Researcher: The target is a bacterial HTH asnC-type domain-containing protein, with this sequence: MEKLDKLDIAILKILQQDNFTPQRDIGQKIGLSAAAVQRRIKRMKAEGVIKRNISVLNREKIGRPITLFVEVVMESEKAEYIDTTKAIFRSTPEVQQCYYVTGDADFMLIIVVPTMHDYELLTRRIFFGNNYIKHFRTMVAMDLVKVGLDVPLDAVTL

The starting minibinder is: GPLTPQEEAIAAEGLARLAELRDEYKAVKARGPGTEEEKHKIEVKMMELLLKLKAKSPRAFRVVFKVFDRWIPKLRQ

In silico complex, binder last:
Amino acid sequence: MEKLDKLDIAILKILQQDNFTPQRDIGQKIGLSAAAVQRRIKRMKAEGVIKRNISVLNREKIGRPITLFVEVVMESEKAEYIDTTKAIFRSTPEVQQCYYVTGDADFMLIIVVPTMHDYELLTRRIFFGNNYIKHFRTMVAMDLVKVGLDVPLDAVTL
Amino acid sequence: GPLTPQEEAIAAEGLARLAELRDEYKAVKARGPGTEEEKHKIEVKMMELLLKLKAKSPRAFRVVFKVFDRWIPKLRQ
């Protein structure tokens, strides 16, 4: 994988703001032809720098207004227990994000559901029904102040 | 500014409901080990109360949330 140069970073900054920005417009902003921009984007996709393109949905408008943060503490540090639990969380659609973390908890989850009742049912399925979990702690998001997947690219300027 | 009479009534109702749930939680906790699911159900009810209050009156919600935020760490101990 080649190291990203500052034109690659400039392209990525623009795409993180609006992935539909036409390549000609990107080129005008950073001093490249549309074809040169296209070749760089194609390379960055092929090398896995750009992993995927997705739509960001308005959770409330699609009937999933509730976001929860869940700290999970495991009974044991055994690799089998950790790996089994990772697989359960990875395959659970309501779990939007799952991190294996340092600190007092073992996992940090972000869960998106239609109602608190749906969450209660989910906890029976993936938490109370999992003997490897010692306990978990639920926090409900009262406000989504800033939610995104942006990677800061501020070390590079044009 | 001060709450309106309607906002005060909403907050008072919310605080009364929260106190009922707090007392229920304490009673379950006093039964000792093996009550984690029951305690969590009560926490879920508290969170649902807060969500409903925020939708109804953000200012009344903030009054009730301040009390909730002060209580919940002590209840979990």
């Amino acid at each position: 994988m080649e190291k990203l140069d500052k034109l690659d970073i400039a392209i990525l900054k623009i795409l993180q703001q609006d992935n539909f920005t036409p390549q000609r417009d990107i080129g005008q902003k950073i001093g490249l032809s549309a074809a040169a921009v296209q070749r760089r984007i194609k390379r960055m996709k092929a090398e896995g720098v750009i992993k995927r393109n997705i739509s960001v949905l308005n959770r409330e408008k699609i009937g999933r207004p509730i976001t929860l943060f869940v700290e999970v503490v495991m009974e044991s540090e055994k690799a089998e227990y950790i790996d089994t639990t990772k697989a359960i969380f990875r395959s659970t659609p309501e779990v939007q994000q799952c991190y294996y973390v340092t600190g007092d908890a073992d996992f940090m989850l972000i869960i998106v559901v239609p109602t608190m009742h749906d969450y209660e049912l989910l906890t029976r399925r993936i938490f109370f029904g999992n003997n490897y979990i010692k306990h978990f702690r639920t926090m409900v998001a009262m406000d989504l102040v800033k939610v995104g997947l942006d990677v800061p690219l501020d070390a590079v300027t044009l | 500014g001060p709450l309106t009479p309607q906002e005060e009534a909403i907050a008072a109702e919310g605080l009364a409901r929260l106190a009922e749930l707090r007392d229920e939680y304490k009673a379950v906790k006093a039964r000792g080990p093996g009550t984690e699911e029951e305690k969590h159900k009560i926490e879920v009810k508290m969170m649902e109360l807060l969500l409903k209050l925020k939708a109804k009156s953000p200012r009344a919600f903030r009054v009730v949330f301040k009390v909730f935020d002060r209580w919940i760490p002590k209840l979990r101990q």

Modeller: Nothing here is measured in a lab: structures are predicted, and each effect is judged from a model's rating of the interface.

Researcher: What does M47F do in the binder's second helix?

Modeller: It is predicted to be neutral, so the start remains the incumbent. Phenylalanine lies against target Met116, Thr138 and Val140, as methionine does, while binder Glu48 loses contact with Met116. The site seems to accept another hydrophobic side chain without rewarding it.

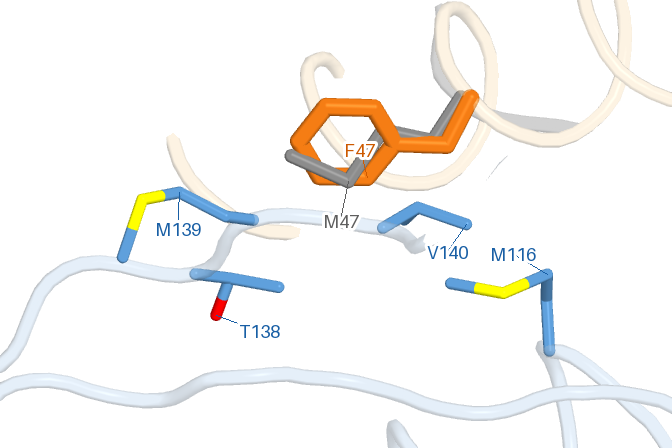
M47F beside target Met116, Thr138 and Val140, with the old side chain gray, the new one orange and target residues blue. Dashes in these pictures mark polar contacts in a single prediction; a bond that most other predictions lack is treated as absent in the text.

Researcher: And E36G/L51P, in the same helix?

Modeller: That design ranks far lower. Binder Glu36 only grazes target Phe128, but Leu51 nestles among the target's Ile66, Met116, Val140 and Met142. The variant cannot be placed reliably. Proline plausibly disrupts both that hydrophobic packing and the helix, though glycine may contribute.

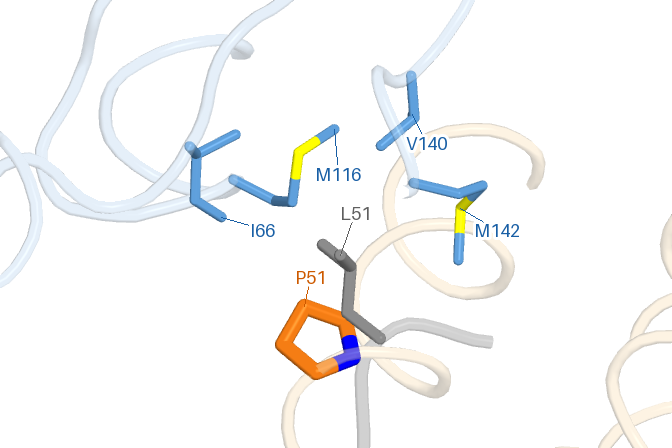
L51P among target Ile66, Met116, Val140 and Met142.

Researcher: How does E37W/K41E/E48Y/R76M fare?

Modeller: It is a large predicted loss, with no dependable binding geometry. It removes binder Glu37's salt bridge to target Arg124, and puts an acid where Lys41 meets target Glu120, which could cause repulsion. The side chains touching target Met116 and Arg137 change too, so no single cause is isolated.

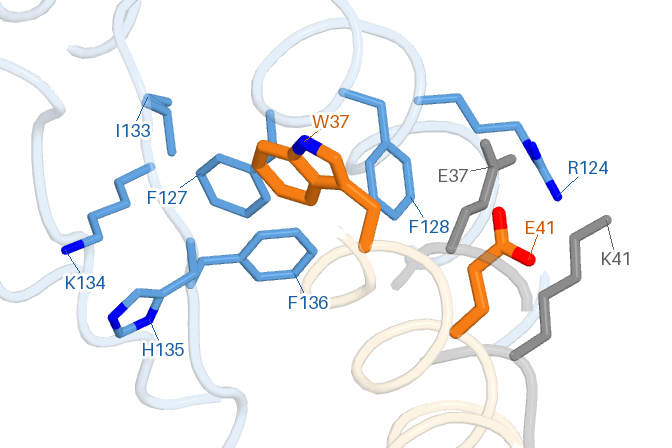
E37W/K41E near target Arg124, Phe128 and Phe136.

Researcher: What about K41Q/M47Q/E48Y/K54D?

Modeller: It ranks far worse, and its contacts are uncertain. Binder Met47 turns polar beside target Met116 and Val140, while Lys54, which lies along target Met142 and hydrogen-bonds to its backbone, becomes a short acid. Either could hurt, as could the other mutations.

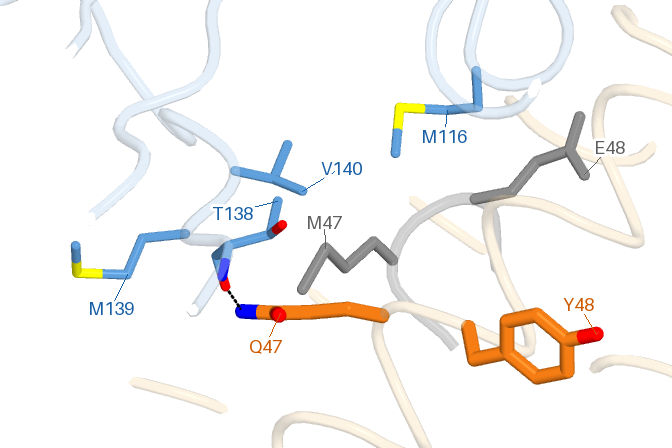
M47Q/E48Y beside target Met116, Thr138 and Val140.

Researcher: What happens with M47R alone?

Modeller: It is predicted to be strongly deleterious, and no credible docked arrangement emerges. Methionine and phenylalanine both fit against target Met116, Thr138 and Val140, so the likely problem is burying a charge on this largely nonpolar surface.

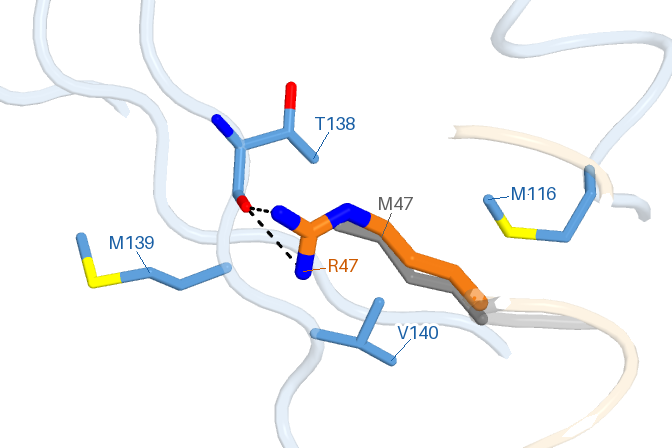
M47R beside target Met116, Thr138 and Val140.

Researcher: How does E37Y/E48P/K54I/F65W compare?

Modeller: It ranks lower than the start, which is still the incumbent. The new side chains cannot supply the salt bridge to target Arg124 or the hydrogen bond to Met142's backbone, and proline may distort the binder's second helix. Without a reliable placement, these remain possibilities.

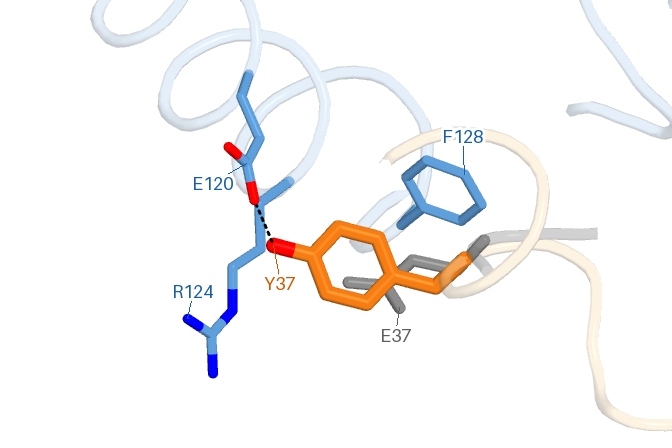
E37Y near target Glu120, Arg124 and Phe128.

Researcher: And H40N/K41R?

Modeller: This is a predicted gain and becomes the incumbent. Binder His40 rests against target Tyr119, Thr123, Phe128 and Phe136 and hydrogen-bonds to Thr138. The smaller Asn40 keeps both phenylalanine contacts and bonds to Thr123 instead. Binder Arg41 adds a salt bridge with target Glu120, though it remains near the like charge of Arg124, and binder Val44 now touches Glu120 too. Either new polar interaction could explain the gain.

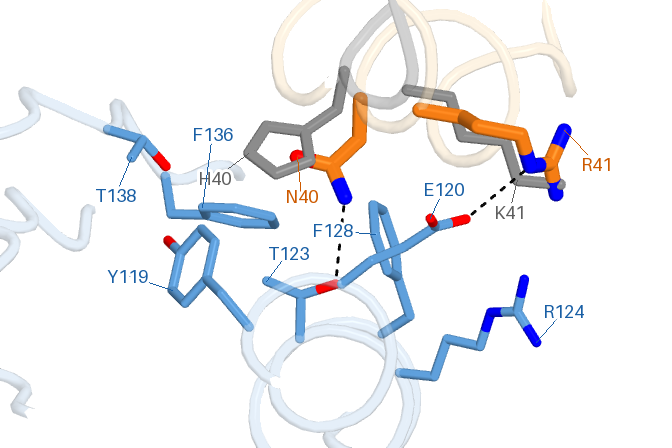
H40N/K41R among target Glu120, Thr123, Arg124, Phe128 and Phe136.

Researcher: On that background, what does E37S/N40D/L50V/F61I do?

Modeller: It is predicted to bind much more weakly, with no trustworthy pose. Binder Asn40 becomes charged beside target Phe128 and Phe136, Glu37 shortens beside Phe128, and the binder's Leu50 and Phe61 both shrink near target Met142. Packing may suffer at both ends of the interface.

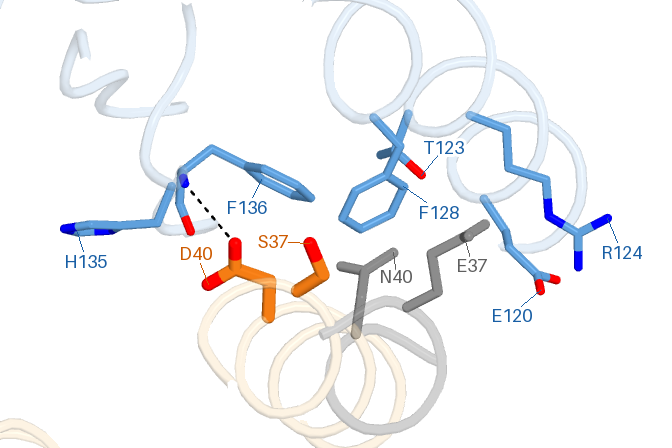
E37S/N40D near target Thr123, Arg124, Phe128 and Phe136.

Researcher: What about V44I, midway along the second helix?

Modeller: It ranks higher and joins H40N/K41R in the incumbent. Isoleucine keeps valine's contacts with target Met116 and Glu120 and also reaches Tyr119. Elsewhere, binder Phe65 settles against target Met142. The extra carbon probably fills a small gap while preserving valine's branching next to the backbone.

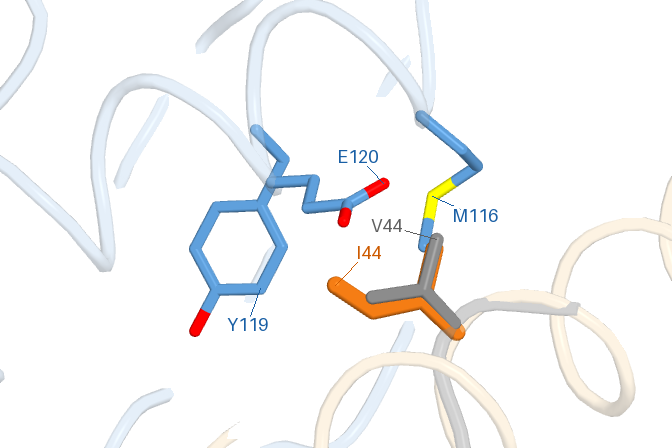
V44I beside target Met116, Tyr119 and Glu120.

Researcher: How does Q6K/E8R/E36D/P73I rank?

Modeller: About level with the incumbent, so it is not carried forward. Binder positions 6 and 8 in the first helix and 73 in the third make no persistent target contact before or after. Position 36 merely brushes target Phe128 with either acid. These sites appear peripheral to the interface.

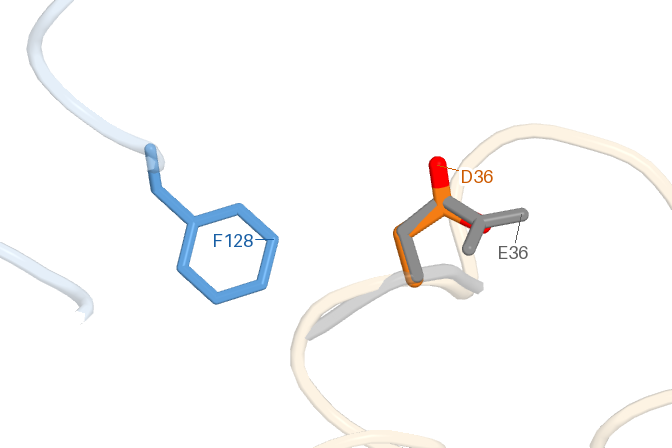
E36D near target Phe128.

Researcher: And I44A/E48D?

Modeller: That pair gives a large predicted loss. Binder Ala44 hardly reaches target Met116 and gives up Tyr119 and Glu120, whereas binder Asp48 retains glutamate's contact with Met116. This points to missing bulk at position 44, although the pair does not isolate it.

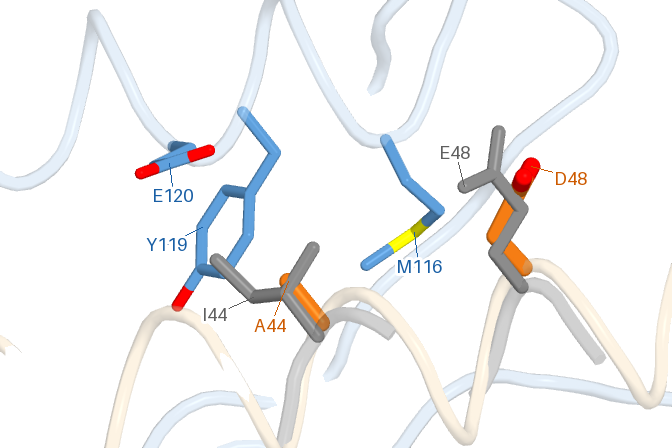
I44A/E48D beside target Met116, Tyr119 and Glu120.

Researcher: What does I44Y do by itself?

Modeller: It ranks far worse. Tyrosine keeps isoleucine's partners and adds target Thr138, and binder Leu50 meets target Met142. However, binder Asn40 loses its hydrogen bond to target Thr123 and its contact with Phe128, and binder Glu37 leaves target Arg124. The bulky ring seems to gain contact by displacing its neighbours.

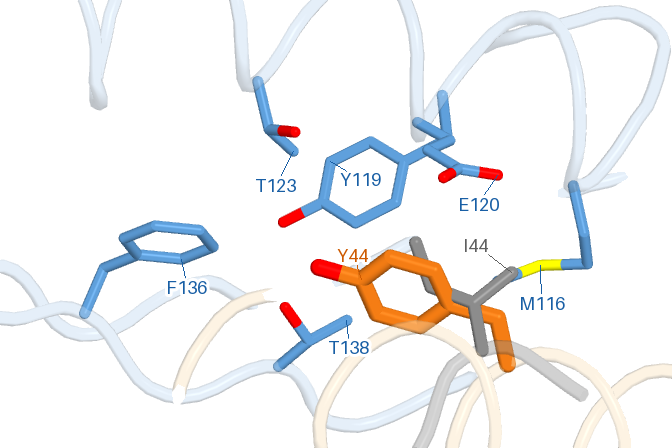
I44Y among target Met116, Tyr119, Glu120, Thr123 and Thr138.

Researcher: What about I44H/K54R?

Modeller: It is predicted to be strongly deleterious. Binder Arg54 keeps lysine's interactions with target Met142 and adds a salt bridge to Asp143. But binder His44 loses target Glu120, Asn40 loses its bond to target Thr123, and Phe65 comes off target Met142. A polar ring at 44 may cost more than the salt bridge returns, though K54R's own effect is unknown.

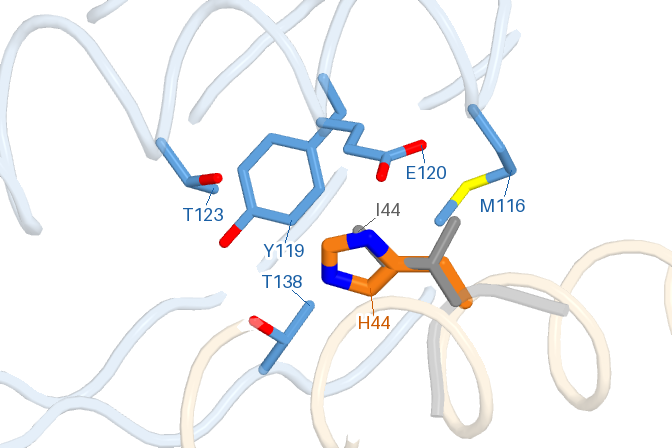
I44H among target Met116, Tyr119, Glu120 and Thr123.

Researcher: How does E37V/R41H/I44M/R76T fare?

Modeller: It ranks lower. Binder Met44 adds contact with target Thr138, but Val37 no longer reaches target Arg124, and His41 trades the salt bridge with target Glu120 for a hydrogen bond. Binder Thr76 gives up arginine's contact with target Arg137 and its bond to Thr138's backbone, and binder Phe65 leaves target Met142. The loss may be cumulative.

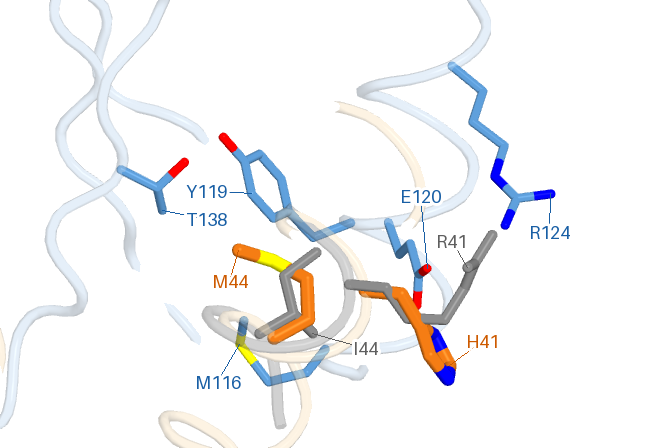
R41H/I44M near target Met116, Tyr119, Glu120, Arg124 and Thr138.

Researcher: And E36I/E37L/E48K/L51K?

Modeller: That design is predicted to bind far more weakly, and its placement is unresolved. Replacing binder Leu51 with lysine puts a charge at the position facing target Ile66, Met116, Val140 and Met142. That is a plausible cause, but losing three binder glutamates also shifts the charge considerably.

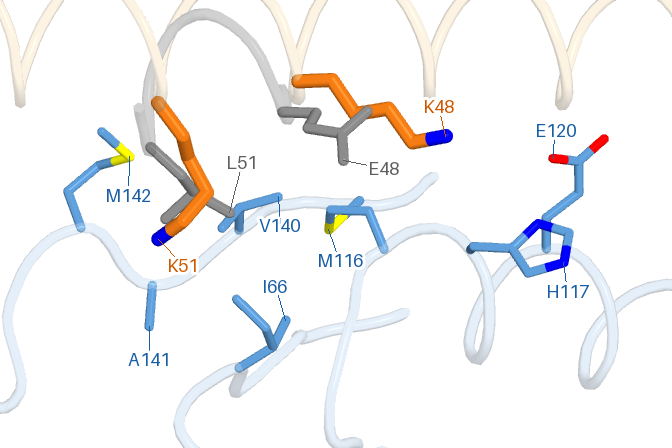
E48K/L51K near target Ile66, Met116, Val140 and Met142.

Researcher: What does R41K/E48D/F61M/F65K do?

Modeller: It is predicted to be beneficial and becomes the incumbent. Binder Lys41 still touches target Glu120, without the salt bridge, and Asp48 stays against target Met116. In the binder's third helix, Met61 and Lys65 contact target Met142 as the phenylalanines do, and binder Leu50 joins them. Flexible chains may fit better around that methionine, but the contacts do not clearly explain the gain. Arginine at 41 appears dispensable here.

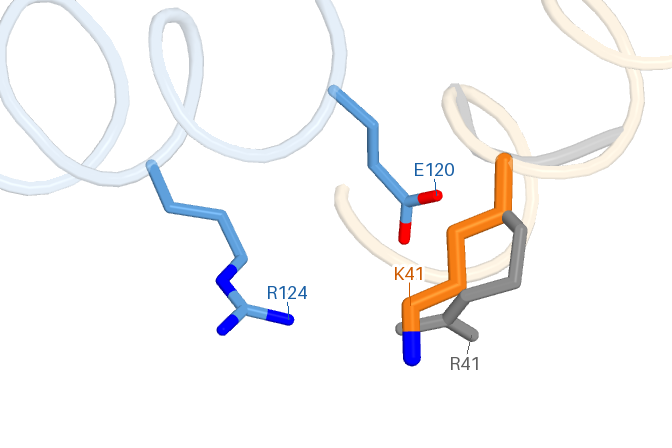
R41K beside target Glu120 and Arg124.

Researcher: How does I44M/M47Y compare with that?

Modeller: It ranks far lower. Binder Met44 exchanges target Glu120 for Thr138. Binder Tyr47 keeps methionine's partners and hydrogen-bonds to target Thr138's backbone, while binder Arg76 loses its own bond there. Crowding around Thr138 is a possible reason, with neither mutation singled out.

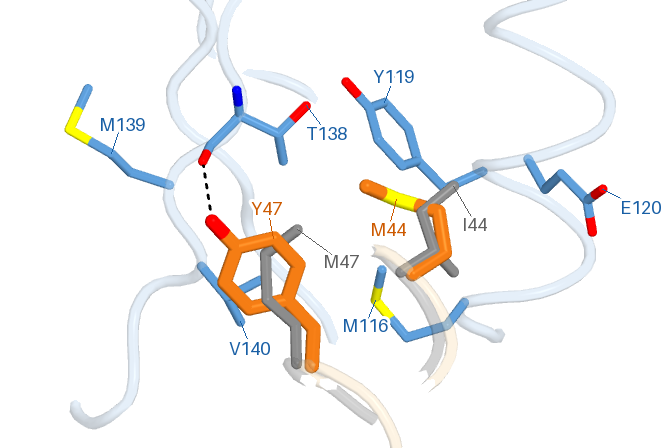
I44M/M47Y among target Met116, Tyr119, Glu120, Thr138 and Val140.

Researcher: Which design ranks best overall?

Modeller: The one carrying H40N/V44I/E48D/F61M/F65K, with position 41 back at lysine. It ranks far higher than the start and has a confidently predicted interface. Its sequence is: GPLTPQEEAIAAEGLARLAELRDEYKAVKARGPGTEEEKNKIEIKMMDLLLKLKAKSPRAMRVVKKVFDRWIPKLRQ

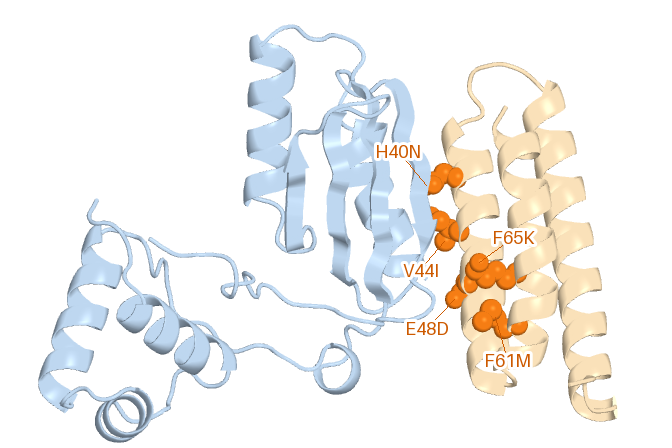
The whole final complex, with the target pale blue, the binder pale orange and side chains that differ from the start as orange spheres.

Researcher: What does this target want from a binder?

Modeller: The predictions favor a helix that lays hydrophobic side chains at binder positions 44, 47 and 51 across target Met116 and its neighbours Ile66, Tyr119, Val140 and Met142. Position 44 looks sensitive to shape: isoleucine ranks above valine and far above tyrosine, and designs containing alanine, histidine or methionine there rank lower. Position 47 accepts methionine or phenylalanine, and 51 is best left as leucine among the variants tried.

At one end, the favored binder has Asn40 bonding to target Thr123, Glu37 pairing with target Arg124, and a positive residue at 41 beside target Glu120. At the other, its Leu50, Met61 and Lys65 surround target Met142, whose backbone bonds to binder Lys54. Binder Arg76 supplies a similar bond to target Thr138.

The predictions argue against a positive charge at 47 and, less directly, against lysine at 51, acids at 40 or 41, and proline in the second helix. They also disfavor extra bulk that gains contacts at the expense of neighbouring hydrogen bonds.